The target is D-alanine--poly(phosphoribitol) ligase subunit 2 from Alphaproteobacteria.

Target sequence: MTNYVQWLKGWFAERAPEIKLAPEENFFEQGAIDSFGVIELIEEIEENYSIRFSNEDFQDRRFSSIKGLGELLAEKSQP

Starting nanobody, numbered sequentially along its chain: DVQLVESGGGLVNPGGSLRLSCAASGRTLSDAIMGWFRQAPGKEREFVVAIRGDGKTADAVSLEGRFTISRDNAKNTVYLQINSLRPEDTAVYYCASHEGLSGTFVLRDDSWDYWGQGTLVTVSS

Backbone model:
């Protein structure tokens, strides 16, 4: 059982340690990641978890918070 | 208000190169994020590449670096250099500008404030 939420918390803590980011908060609105920084996040997720994002995933509103992205990742990792 | 006009599309052979232009009018966009999207027949519009006001660029990983964005602020114009063209690159290419600073990101369509009408690139098969 992969804990995507825990991994994401660590990722943001490393890159934006000054931002206290609750799992429900929009990490773009909180300034924890900018419009370009998400490309790096996507690359690391695809490498670490062998997940392939589609354009539909980027349009998913859950792709904006640790909790939401964690749910999306859990759905994509199920056969 | 901003108007974006793409040009430079056309028919090209596989392996060829093409340079698209996006002229902006109405407002100087030197601080805006500028980007290119494309839409192939029967598919959703997808992110290609973007450039930030400080010159940093990001492109879609799946495009293998074949697409290069550049910006000429003196001409208020953004360019897309497309190399090693393949038949699957056939699409309408759209220029867009993103002035918003929070709440969204470059891969999401609704984050972009202004869009051009598009220019068609056809790669012969």
């Amino acid at each position: 059982m992969t804990n995507y939420v825990q991994w994401l918390k660590g990722w943001f803590a490393e890159r934006a340690p000054e931002i206290k980011l609750a799992p429900e908060e929009n990490f773009f609105e909180q300034g924890a990641i900018d419009s370009f920084g998400v490309i790096e996040l996507i690359e690391e997720i695809e490498e670490n978890y062998s997940i392939r994002f589609s354009n539909e995933d980027f349009q998913d509103r859950r792709f904006s918070s640790i909790k939401g992205l964690g749910e999306l990742l859990a759905e994509k990792s199920q056969p | 208000d901003v108007q974006l006009v793409e040009s430079g599309g056309g028919l090209v052979n596989p392996g060829g190169s093409l340079r698209l232009s996006c002229a902006a009018s109405g407002r100087t966009l030197s601080d805006a994020i500028m980007g290119w999207f494309r839409q192939a027949p029967g598919k959703e519009r997808e992110f290609v590449v973007a450039i930030r006001g400080d010159g940093k660029t990001a492109d879609a990983v799946s495009l293998e670096g074949r697409f290069t964005i550049s910006r000429d602020n003196a001409k208020n114009t953004v360019y897309l250099q497309i190399n090693s063209l393949r038949p699957e690159d056939t699409a309408v290419y759209y220029c867009a500008s993103h002035e918003g600073l929070s709440g969204t990101f470059v891969l999401r369509d609704d984050s972009w404030d202004y869009w051009g009408q598009g220019t068609l690139v056809t790669v012969s098969s």

Nothing here has been tested at the bench: the structures, and every effect on binding, are a model's predictions.

The first mutant carries I33S and R52F. In the starting design, I33 in CDR1 rests against the target's F36, while R52 in CDR2 forms a salt bridge with the target's D34 and also lies against F36. Together the substitutions are predicted to diminish binding, so the starting design remains the incumbent. Neither new side chain is placed reliably, so their contacts cannot be read. One likely reason is charge: neutral phenylalanine cannot pair with D34 as arginine does.

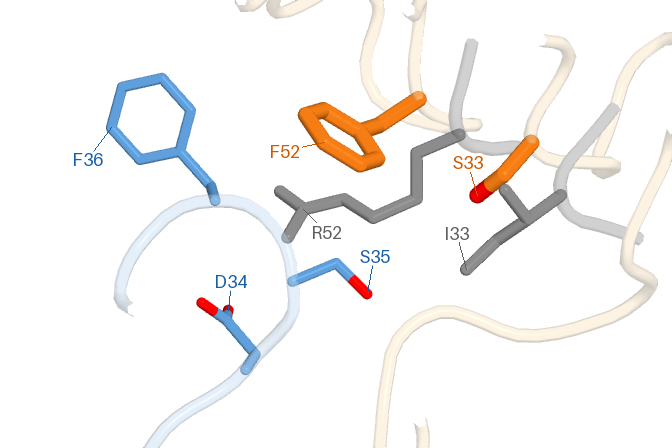
I33S and R52F beside the target's D34, S35 and F36, with old side chains in gray, new ones in orange and target residues in blue. Throughout, dashed lines are the polar contacts of just the one model drawn; the text goes by what most predictions agree on, which may be fewer bonds.

The next mutant combines F105V and L107I, both in CDR3. F105 sits among the target's F28, S35, V38, F58 and F63, and L107 touches I39 and F58. With both changed, the modelled interface deteriorates, and neither substitution is kept. The new contacts are again unresolved. Valine is much smaller than phenylalanine and has no ring, so it probably fills this greasy surface less well; the change from leucine to isoleucine is subtler.

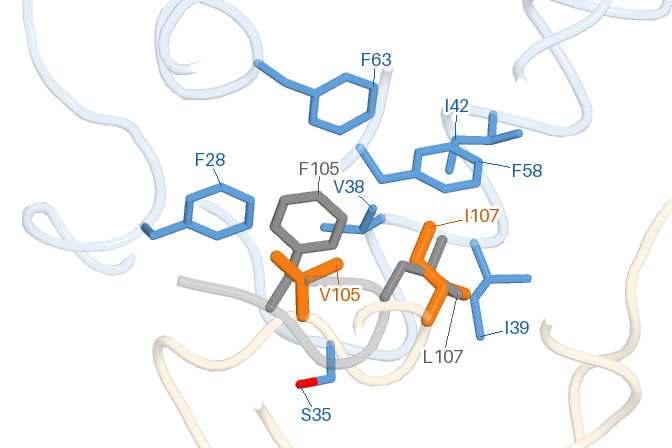
F105V and L107I near the target's F28, S35, V38, I39, I42, F58 and F63.

S102G and F105L come next, also in CDR3. S102 only grazes the target's F28 and E29, whereas F105 has the broad hydrophobic contacts just described. Computed binding goes down, and the incumbent stands. The model offers no trustworthy position for either new residue. Leucine is greasy but not aromatic, so the loss of the ring may matter here, as it may have with valine.

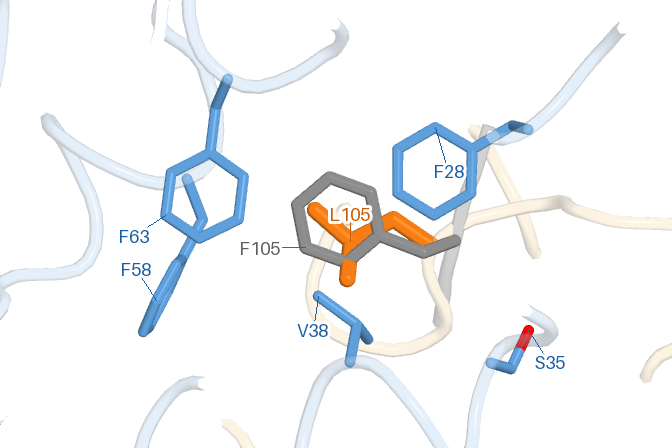
F105L near the target's F28, S35, V38, F58 and F63.

Another CDR3 pair follows: G103S and R108K. G103 makes only slight contact with the target's N26, F28 and E29. R108 does more: its side chain hydrogen-bonds to the backbone of F58 and D60 and lies along Q59, although the target's R61, also positive, is close by. This mutant is predicted to bind less well than the incumbent, which is retained. Its contacts are not resolved. Lysine keeps the positive charge but has fewer groups for hydrogen bonding than arginine, a plausible reason for the loss.

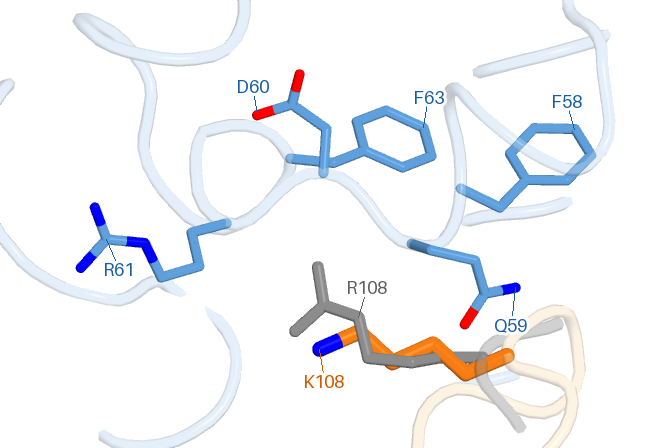
R108K near the target's F58, Q59, D60, R61 and F63.

D109E and D110N alter the acidic end of the same loop. D109 makes a hydrogen bond to the target's Q59 through its own backbone, and D110 forms a salt bridge with R61. Computed binding stays about level, and the incumbent is not replaced. E109 now lies only loosely near N55 and Q59, and N110 near Q59. The salt bridge is gone, as expected for a neutral side chain, but R108 gains a hydrogen bond to the target's S64, which may offset the loss.

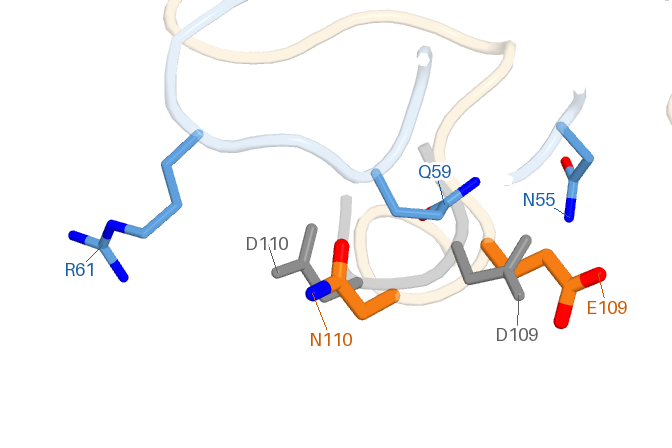
D109E and D110N near the target's N55, Q59 and R61.

The following mutant pairs T104V with L107W. T104, in CDR3, has slight contact with the target's F28 and S35; L107 touches I39 and F58. The modelled interface improves, so both substitutions are carried forward in a new incumbent. W107 now reaches F28, S35 and V38 as well as I39 and F58, and the backbone of V104 hydrogen-bonds to S35. The pose shifts, and F105 keeps F28 but loses S35, V38 and F58. Tryptophan's large aromatic surface probably suits this hydrophobic patch, though the pair does not show how much V104 contributes.

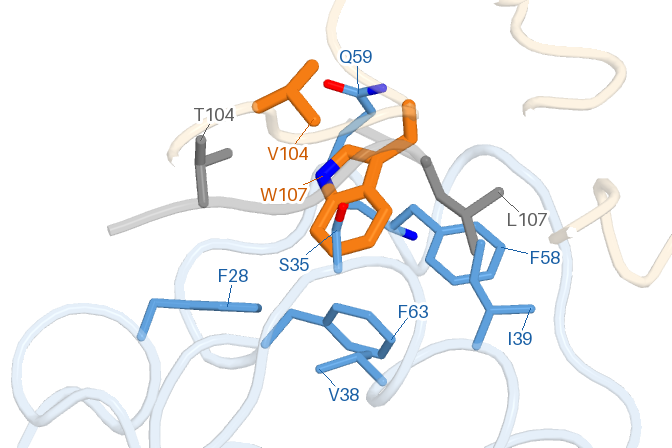
T104V and L107W near the target's F28, S35, V38, I39, F58, Q59 and F63.

R52W and W107M are then tried on this incumbent. R52 still pairs with the target's D34 and lies against F36, while W107 covers the patch just described. Binding is predicted to weaken, and both original residues stay. No reliable contacts are available for the mutant. Tryptophan at 52, like phenylalanine before it, has no positive charge to offer D34, which may explain part of the drop.

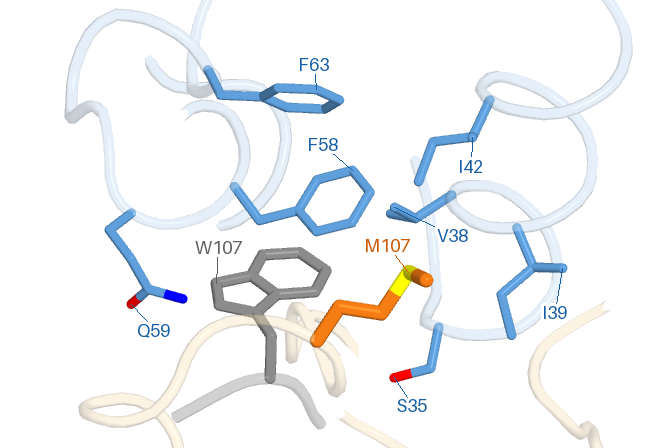
W107M near the target's S35, V38, I39, I42, F58, Q59 and F63.

Next come G103R and F105N. In the shifted pose, G103 has no lasting contact with the target, and F105 touches only F28. This pair is predicted to boost binding by a large margin, and the incumbent now includes both. The R103 side chain hydrogen-bonds to the backbone of the target's E29 and lies against that residue. N105 still meets F28, and its side chain hydrogen-bonds to the backbone of F58. The pose moves again: S102 gains a hydrogen bond to D34 and R108 one to the backbone of Q59, while K56 loses a salt bridge with E40. The likely gain is polar: both new side chains can form hydrogen bonds that glycine and phenylalanine side chains cannot. The two are not separated, so neither can claim the credit.

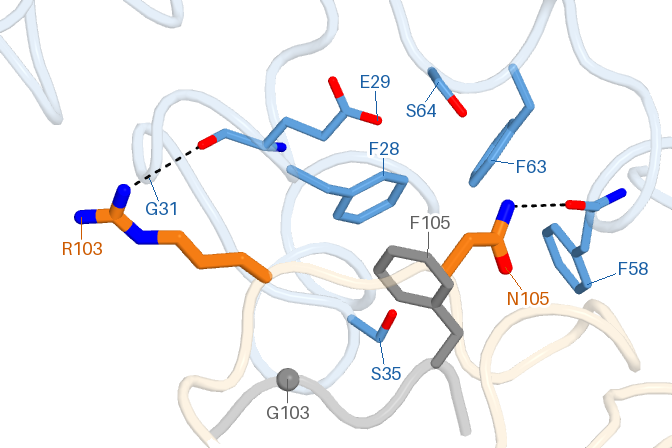
G103R and F105N near the target's F28, E29, G31, S35, F58, F63 and S64.

K56S and R108N follow. K56, in CDR2, lies against the target's F36; R108 hydrogen-bonds to the backbone of Q59 and lies along Q59 and R61. Computed binding goes down steeply, and the incumbent holds. The new side chains cannot be placed with any assurance. Both are shorter than the ones they replace and carry no charge, so they probably reach less of the target.

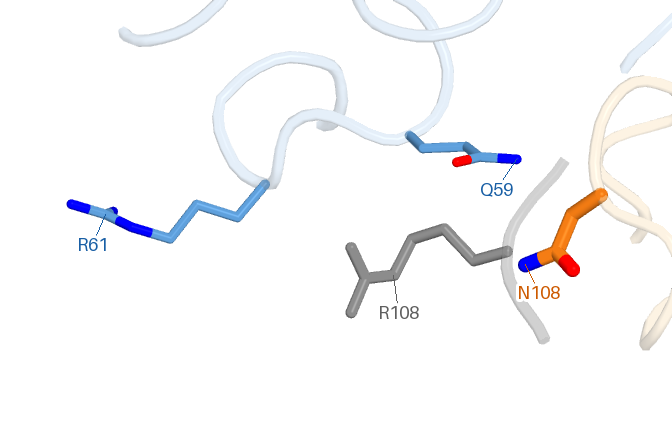
R108N near the target's Q59 and R61.

I33L and V104K are the next pair. I33 rests on the target's F36, and V104 hydrogen-bonds to S35 through its backbone. The modelled interface deteriorates badly, so neither substitution is adopted. Yet L33 still touches F36, and K104 keeps the backbone bond to S35. The losses are elsewhere: S102 gives up D34, and V106 gives up F36. A charged lysine near the target's greasy F28 is a possible cause, but the contacts do not settle it.

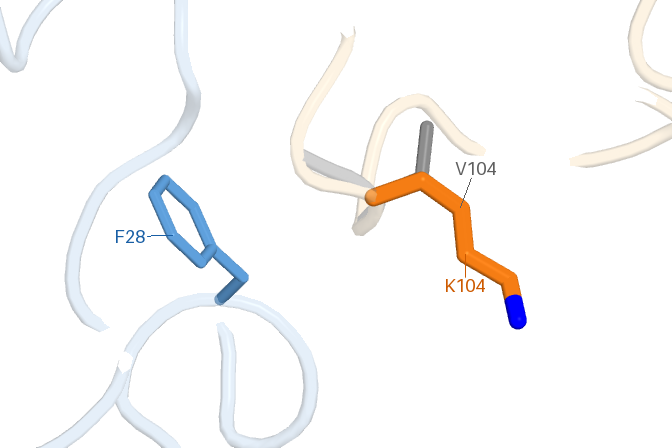
V104K beside the target's F28.

A58P and N105Y are introduced together. A58, in CDR2, is a small residue against the target's F36, and N105 combines contact with F28 and a side-chain hydrogen bond to the backbone of F58. A large drop in binding is predicted, and the incumbent is unchanged. The mutant's own contacts are unresolved. Tyrosine is much bulkier than asparagine and may not fit the space N105 occupies, but proline at 58 could be equally to blame.

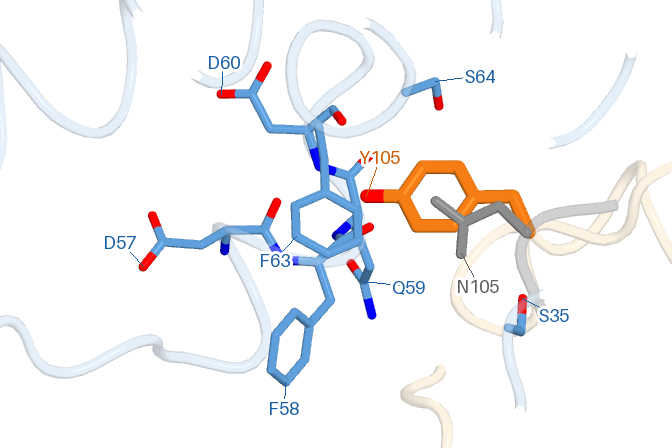
N105Y, laid onto the earlier design's pose, near the target's S35, D57, F58, Q59, D60, F63 and S64.

Two tryptophans arrive in the next mutant, A50W and R108W. A50, in CDR2, makes a compact contact with the target's F36, while R108 has its hydrogen bond to the backbone of Q59 and its contacts with Q59 and R61. Computed binding falls far below that of the incumbent, which survives. The model gives no clear view of either ring. Size is a reasonable suspect at 50, where tryptophan is far larger than alanine.

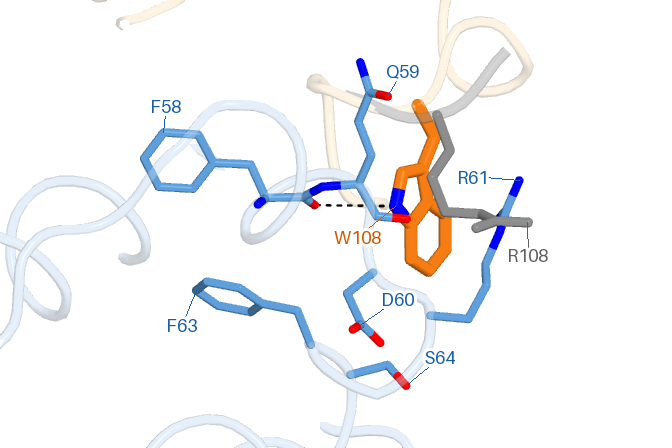
R108W near the target's F58, Q59, D60, R61, F63 and S64.

I33K and S102G are tested next. I33 supplies a hydrophobic contact to the target's F36, and S102 now hydrogen-bonds to D34. The pair is predicted to diminish binding strongly, and the incumbent keeps its isoleucine and serine. The new contacts cannot be read with confidence. Glycine has no side chain with which to keep the bond to D34, a likely part of the loss.

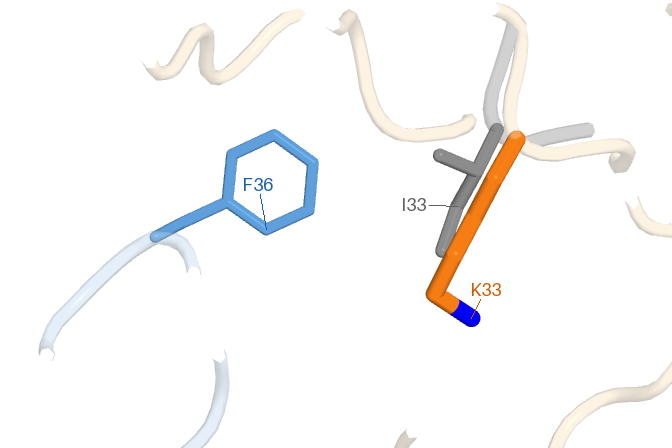
I33K beside the target's F36.

I51R and K56R both add arginine to CDR2. I51 has only a marginal contact with the target's F36, and K56 lies against the same residue. The modelled interface improves, and the incumbent now carries both arginines. R51 still has only marginal contact with F36. The R56 side chain, however, hydrogen-bonds to the backbone of F36 while staying against it, and R103 gains contact with G31; W107 loses I39. Arginine's extra hydrogen-bonding capacity over lysine probably helps at 56, whereas the contacts show no clear role for R51.

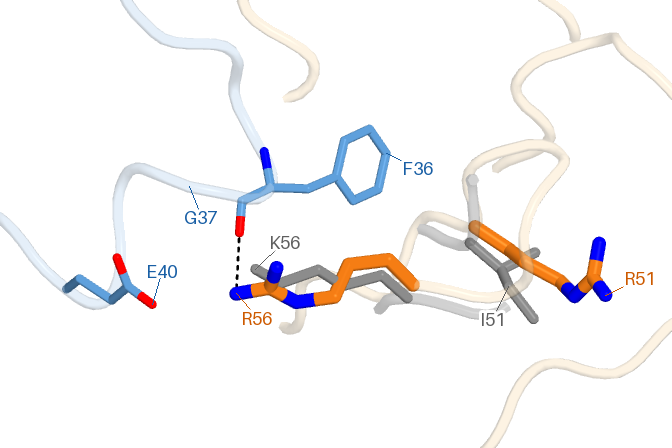
I51R and K56R near the target's F36, G37 and E40.

R56Y and V104K then change two recent arrivals. R56 has its hydrogen bond to the backbone of the target's F36, and V104 its backbone bond to S35. Predicted binding drops sharply, and the incumbent is kept. Neither new residue has a dependable placement. Tyrosine lacks arginine's charge and length, which may count at 56, but V104K has now accompanied a large loss in two different pairs and is just as suspect.

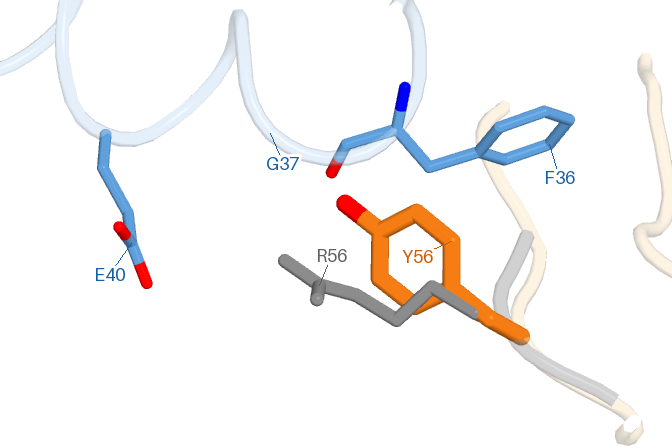
R56Y, laid onto the earlier design's pose, near the target's F36, G37 and E40.

The next mutant carries S102P and R108G. S102 hydrogen-bonds to the target's D34, and R108 to the backbone of Q59. The modelled interface deteriorates by a wide margin, and both residues are retained. P102 touches F28 and D34, and G108 comes only loosely near N55. The pose shifts: F47 gains I39 and E43, but A50 loses F36 and R56 loses its bond to that residue's backbone. Neither new side chain can form the hydrogen bonds of the old one, a probable source of the loss.

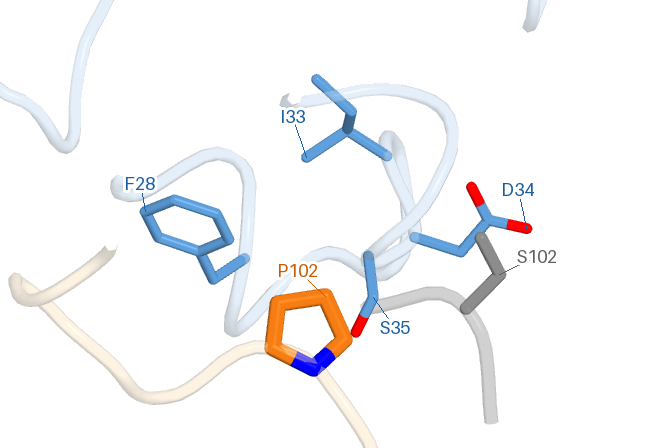
S102P near the target's F28, I33, D34 and S35, with the old binder laid onto the new pose.

S102M and R103K are neighbours in CDR3. S102 is bonded to the target's D34; R103 touches F28, E29 and G31 and hydrogen-bonds to the backbone of E29. Computed binding goes down, and the incumbent remains. M102 now touches E29 rather than D34. K103 contacts F28, G31 and D34, and its side chain bonds to the backbone of G31 instead of E29. Methionine cannot replace serine's hydrogen bond, which may outweigh the new contacts.

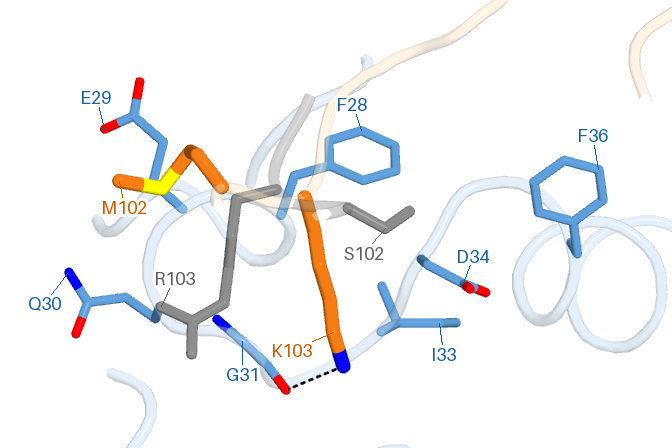
S102M and R103K near the target's F28, E29, Q30, G31, I33, D34 and F36.

V104G and R108N also fall in CDR3. V104 bonds to the target's S35 through its backbone, and R108 has its usual contacts with Q59 and R61. Binding is predicted to suffer heavily, so neither substitution is kept. G104 preserves the backbone bond, but N108 has only slight contact with Q59, and S102 loses its bond to D34. Asparagine is shorter than arginine and uncharged, which fits the weaker hold on Q59.

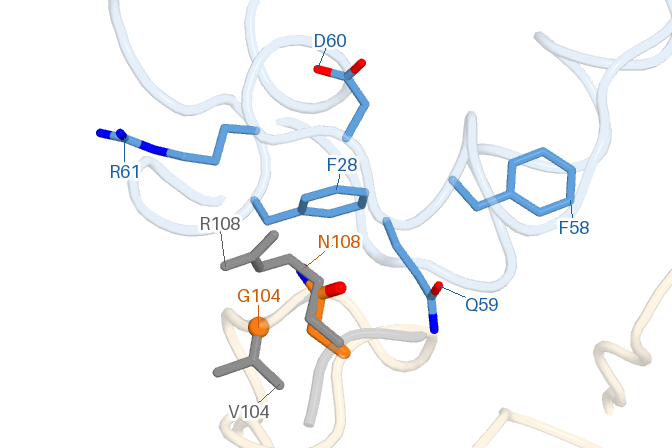
V104G and R108N near the target's F28, F58, Q59, D60 and R61.

The best design overall is therefore the incumbent that gained I51R and K56R, on top of T104V, L107W, G103R and F105N. It is predicted to bind far better than the starting nanobody.

Final sequence: DVQLVESGGGLVNPGGSLRLSCAASGRTLSDAIMGWFRQAPGKEREFVVARRGDGRTADAVSLEGRFTISRDNAKNTVYLQINSLRPEDTAVYYCASHEGLSRVNVWRDDSWDYWGQGTLVTVSS

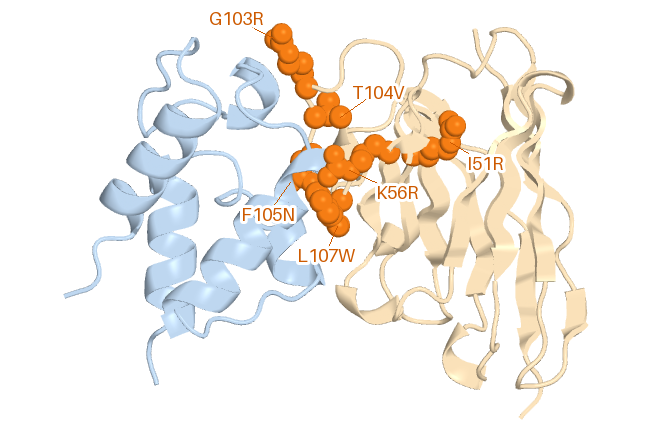
The whole final complex, with the target in pale blue, the binder in pale orange and the side chains that differ from the start as orange spheres.

What this target wants, as far as the predictions go, is a hydrophobic core ringed by well-placed polar groups. Around the target's F36, they favor isoleucine at 33 and small alanines at 50 and 58. Every replacement there loses, though always alongside another substitution, and L33 even keeps its contact. Arginine is favored at 52, where it can pair with D34 and where both aromatic replacements fail, and at 56, where it can bond to the backbone of F36.

In CDR3, tryptophan at 107 suits the patch formed by S35, V38 and F58. Valine is the favored residue at 104: lysine and glycine can keep the backbone bond to S35, yet their mutants fare far worse. Serine at 102 suits D34, and glycine, proline and methionine all do worse in its place. Arginine at 103 reaches the backbone of E29. Arginine at 108 holds Q59 despite the nearby positive R61, and lysine, asparagine, tryptophan and glycine all accompany losses.

Position 105 depends on its surroundings. Phenylalanine outperforms valine and leucine in the starting pose, but asparagine, arriving with R103, belongs to the much stronger later design. Positions 109 and 110 look more tolerant, at least to the one conservative pair tried.

The predictions advise against giving up the arginines at 52, 56 and 108, putting lysine at 104, or forcing bulk into the small positions facing F36. Because the substitutions were always made in pairs, each of these lessons is a lead to test singly, not a settled rule.